Review of a minibinder against peptide-methionine (R)-S-oxide reductase

Target sequence: MGSTASSQQAAPESFPKGMSNSEWRTKLNPEQFRILREKGTEMAGTGKYNKHYPKDGVYTCAGCDSPLYKASTKFDSGCGWPAFFDAIPGAIDRHSDISWGMERIEITCKSCGGHLGHVFKGEGFNNPTNERHCVNSVSINFDKDDAKI

Starting binder sequence: MLSEEQIQRIARAFAKELRKRGKKRRDVTAVIKEIIKELGDDPMGQMLERNRRALVAATKRLMA

The target is a fungal (Dikarya) peptide-methionine (R)-S-oxide reductase, an enzyme that repairs oxidized methionine. The site includes its strand residues M102, R104, F120, R132 and C134, and loops carrying T41 to A44, C79, W81, W100, G101 and G122 to F125. Each design alters the parent sequence, meaning the best version of the 64-residue binder so far. All structures and outcomes here are computed predictions, and real binding may differ.

Design 1. M47I, in binder helix 3, is expected to make no difference. The starting binder has no reliable placement on the target, and exchanging flexible methionine for branched isoleucine does not give it one.

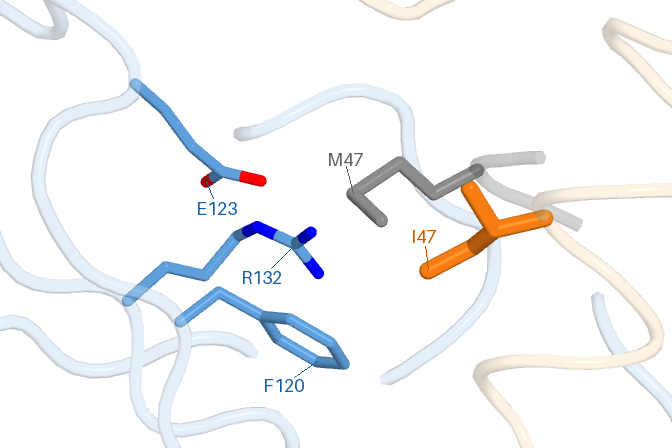
M47I near target F120, E123 and R132, with the old side chain gray, the new one orange and target residues blue. These views use one predicted model apiece and draw its polar contacts as dashes; some don't hold up in repeat predictions, and the text doesn't count them.

Design 2. Q46M and R50L together come out level with the parent sequence in the prediction. Both make helix 3 more hydrophobic, but where the binder sits remains uncertain.

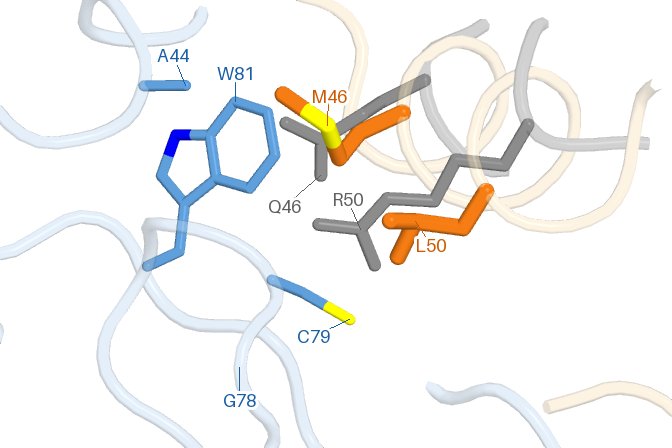
Q46M and R50L with target A44, G78, C79 and W81.

Design 3. R50E leaves predicted affinity about where it was. It reverses a charge on helix 3, and neither side chain can be assigned a dependable partner.

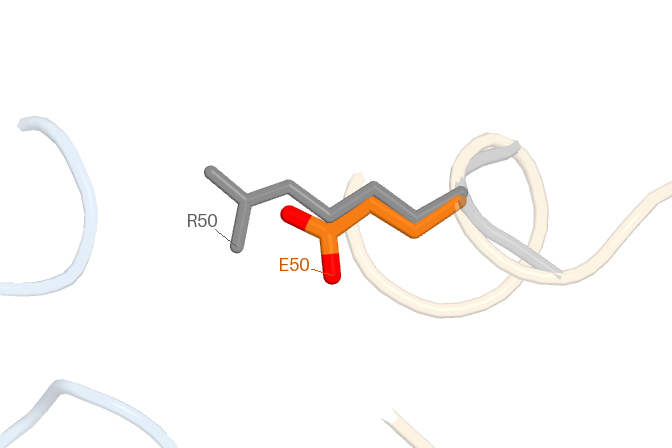
R50E, with the old binder laid onto the new pose and no target residue close enough to draw.

Design 4. A13S, in helix 1, is expected neither to help nor to hurt. Where alanine had no settled position, serine forms a hydrogen bond to the backbone of target G101, but this brings no clear advantage and is not kept.

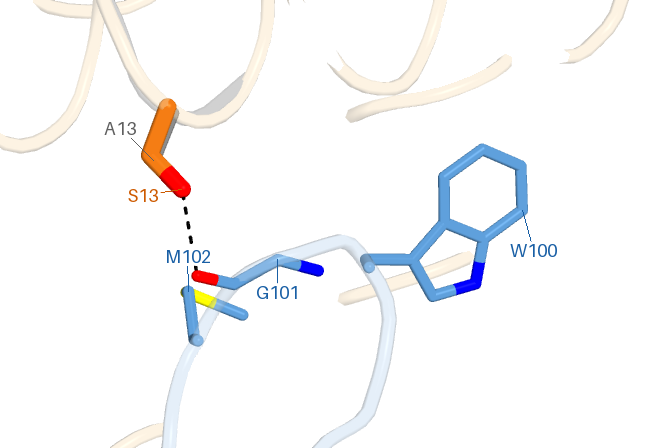
A13S with target W100, G101 and M102, the old binder overlaid on the new pose.

Design 5. With Q6N, the prediction is essentially unchanged. Shortening this helix 1 amide leaves the binding mode unresolved, and the starting binder remains the parent sequence.

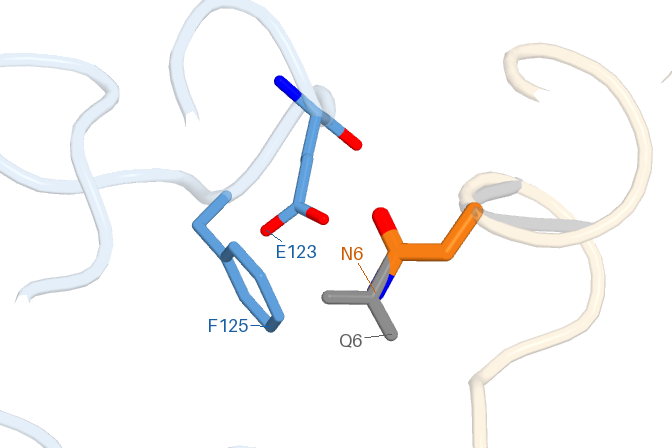
Q6N with target E123 and F125, the old binder overlaid on the new pose.

Design 6. D41N, in the loop before helix 3, is expected to enhance affinity. The previously unplaced binder now has a defined position, its N41 hydrogen bonding to the backbone of target T41, E42 and A44 and resting against target M43. Asparagine can donate hydrogen bonds where aspartate only accepts them, and it avoids holding a negative charge near backbone carbonyls, which probably explains the gain. D41N enters the parent sequence.

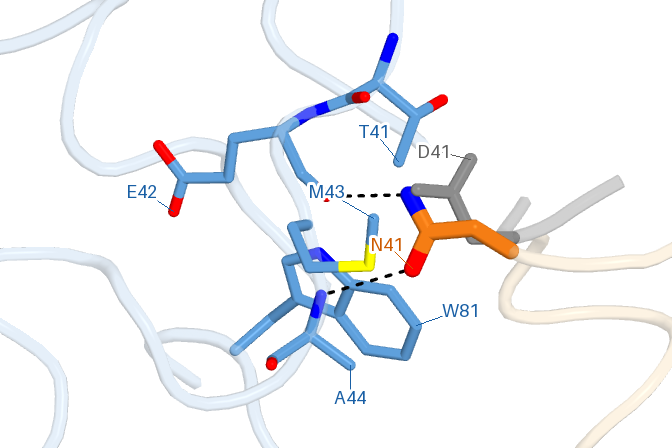
D41N with target T41, E42, M43, A44 and W81.

Design 7. M47I, now made alongside binder N41, comes out behind in the prediction. Methionine lies against target M102 and F120, whereas with isoleucine the binder loses its reliable placement. The shorter, stiffer side chain may fit poorly in this version of the interface, and M47 stays.

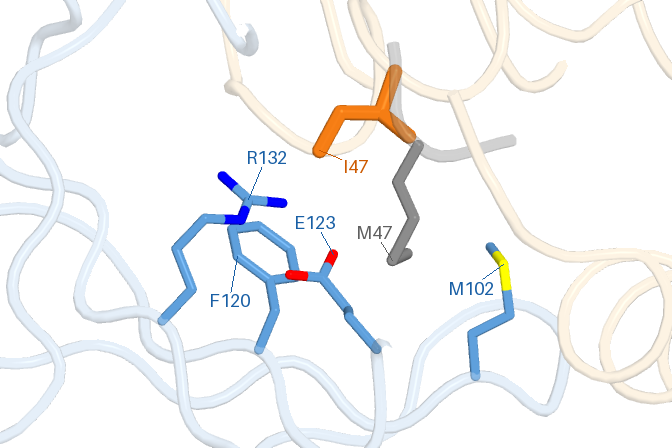
M47I with target M102, F120, E123 and R132.

Design 8. L2Q, in the binder's N-terminal loop, has little expected effect. Leucine touches target M102, while glutamine finds no lasting partner. Binder Q6 and N41 lose hydrogen bonds to the backbone of target K121 and A44, respectively, but binder R21 and V31 gain contact with target W100. These shifts may cancel, and the replacement is dropped.

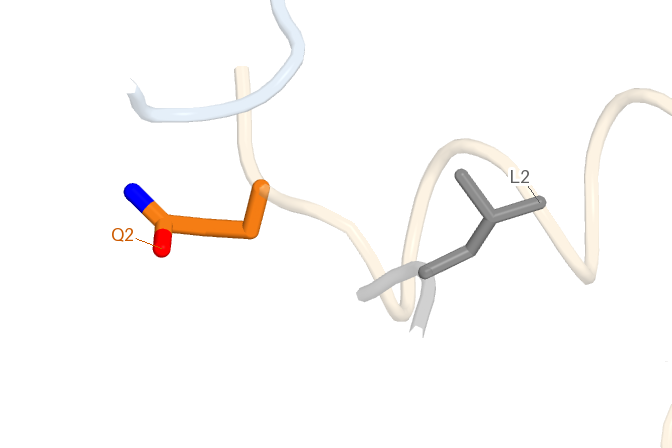
L2Q, with the old binder superimposed on the new pose and no target residue near enough to show.

Design 9. S3D with L48F ties with the parent sequence in the prediction. Binder loop position 3 only grazes target G122 either way. In helix 3, phenylalanine reaches target W100 where leucine had no consistent contact, but binder Q6 loses its bond to the target K121 backbone, possibly offsetting the aromatic packing. Neither replacement is kept.

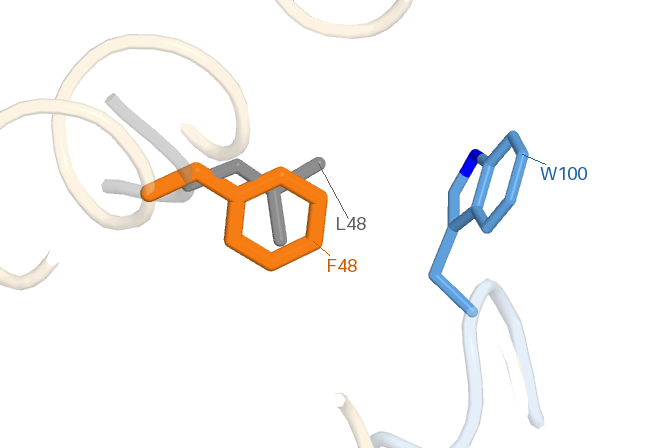
L48F with target W100.

Design 10. M1R is not expected to change affinity. Both residues form the same backbone-to-backbone hydrogen bond with target E123, which is probably why the side chain matters little at this terminus.

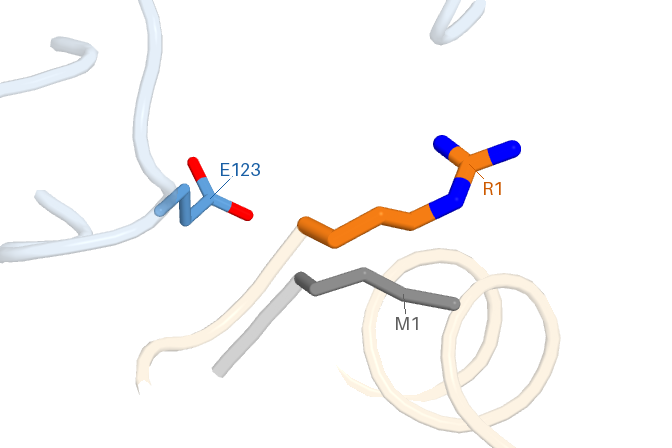
M1R with target E123.

Design 11. Q46W, in helix 3, is expected to help. Glutamine lies against target W81, while tryptophan covers both W81 and C79, and its broad ring plausibly suits this aromatic and sulfur-bearing patch. Binder R50 also no longer sits close to target R132, so reduced repulsion between positive charges may contribute. Q46W is carried forward.

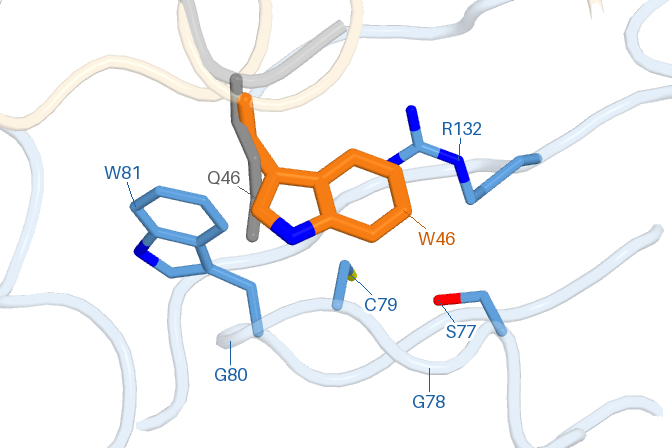
Q46W with target S77 to W81 and R132.

Design 12. M47I and L48F together come out far ahead in the prediction. Binder I47 retains methionine's contacts with target M102 and F120 and adds E123, while F48 gives a previously idle position contact with target W100. Binder Q6 moves its hydrogen bond from the backbone of target K121 to that of G101 and also meets target M102. Neither replacement helped earlier, so the neighbors may seat helix 3 cooperatively, or may depend on the newly present W46. The credit cannot be divided, and both join the parent sequence.

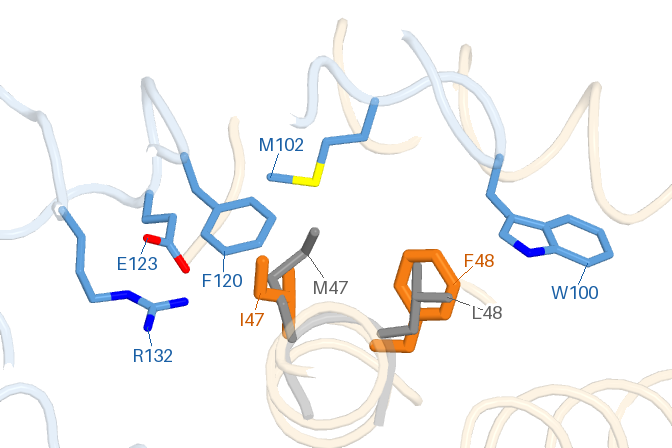
M47I and L48F with target W100, M102, F120, E123 and R132.

Design 13. E17Y with W46Q is expected to reduce affinity sharply. Position 17 in helix 1 touches target W100 as either residue. Position 46 gives up target C79, tryptophan's one steady partner in the current parent sequence, for W81, and binder Q6 loses target G101 and M102. Removing the large ring is a likely cause given design 11, although the tyrosine may share the blame. Both are discarded.

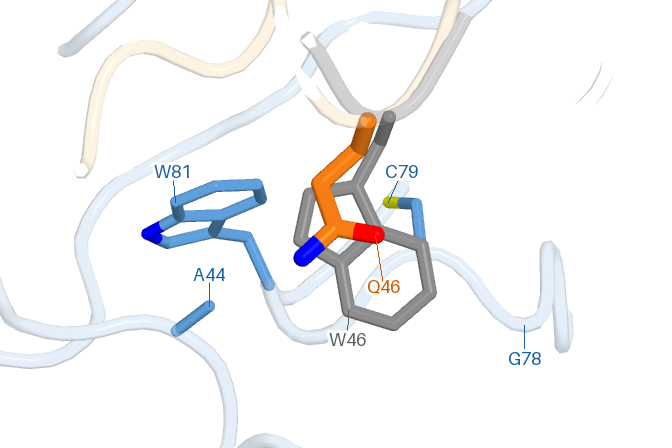
W46Q with target A44, G78, C79 and W81.

Design 14. E4D makes no appreciable difference to the prediction. This helix 1 position keeps its charge and has no persistent target contact at either length, so the parent sequence stands.

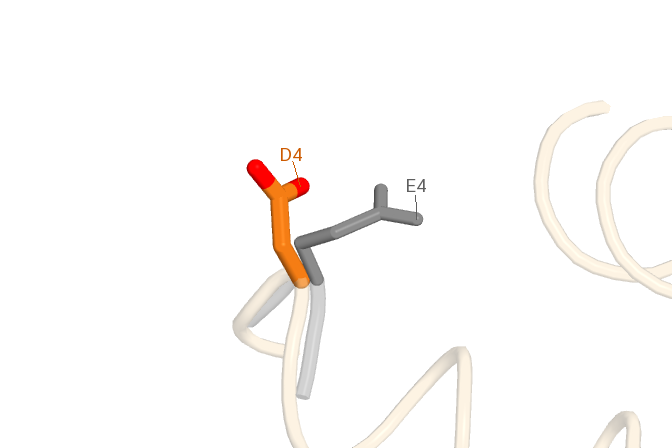
E4D, with no target residue close enough to draw.

Design 15. I47M and E49K, both in helix 3, fall far behind in the prediction. Methionine keeps target M102 and E123 but loses F120, and binder Q6 leaves target G101 and M102 to return to the K121 backbone. This partial reversal of design 12 suggests that isoleucine helps set how the binder sits. Position 49 has no stable contact either way, but its charge reversal cannot be excluded as a cause. Neither is retained.

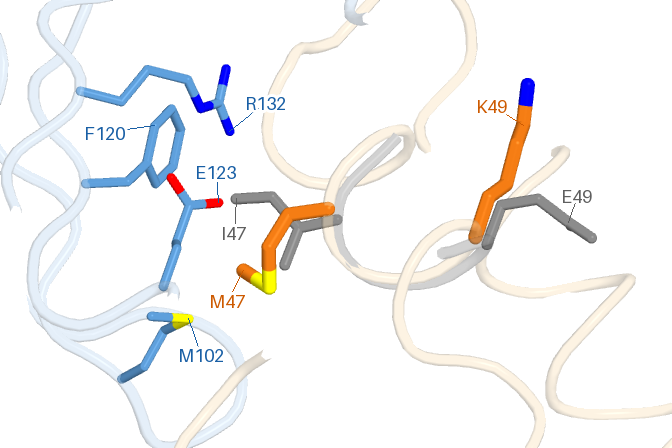
I47M and E49K with target M102, F120, E123 and R132.

Design 16. L2V is expected to hurt greatly. Leucine and valine both lie against target E123 from the N-terminal loop, so the contacts do not explain the loss. L2 stays.

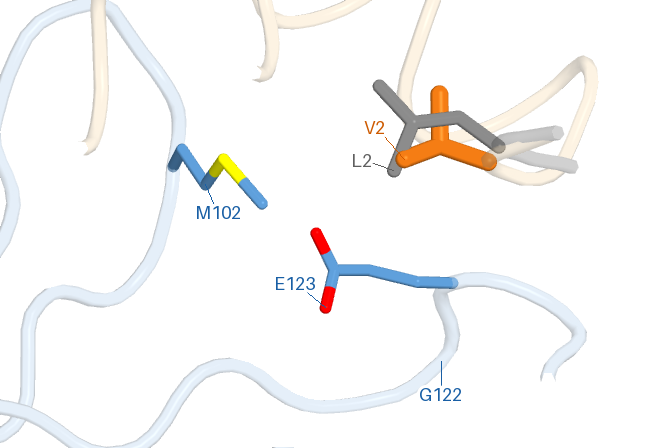
L2V with target M102, G122 and E123.

The best binder overall is design 12, which carries D41N, Q46W, M47I and L48F. It comes out far ahead of the start in the prediction, with a confidently modelled interface.

Final binder sequence: MLSEEQIQRIARAFAKELRKRGKKRRDVTAVIKEIIKELGNDPMGWIFERNRRALVAATKRLMA

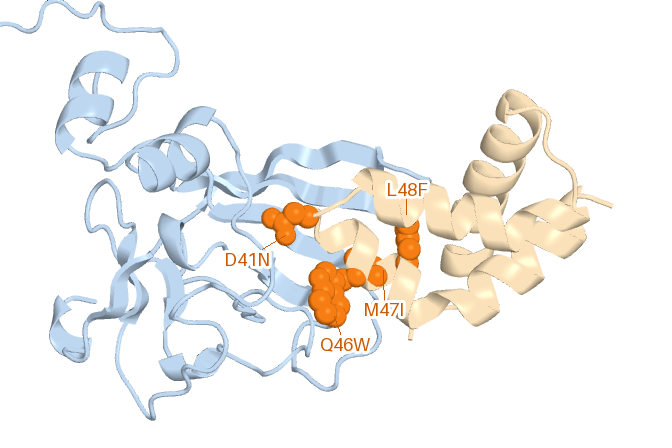
The whole final complex, with the target pale blue, the binder pale orange and side chains that differ from the start as orange spheres.

For this target, the predictions favor a neutral amide at binder position 41, bonded to the backbone of the target's T41 to A44 loop, followed by a hydrophobic face on helix 3. That face does best with tryptophan at 46 against target C79, together with isoleucine at 47 against target M102, F120 and E123 and phenylalanine at 48 against target W100. These are best treated as a set, since M47I alone was neutral or harmful in earlier predictions.

Other modelled contacts surround this core. Binder D42 forms a salt bridge with target R104, binder P43 meets target W81, F120 and C134, and binder I10 and M44 lie on target M102, though none of these positions was varied. Binder A13, F14, E17 and I35 gather around target W100, and binder Q6 bonds to the target G101 backbone.

The predictions argue against aspartate at binder position 41, valine in place of leucine at 2, and the pairs E17Y with W46Q and I47M with E49K. They show no gain from the replacements tried at positions 1, 3 and 4.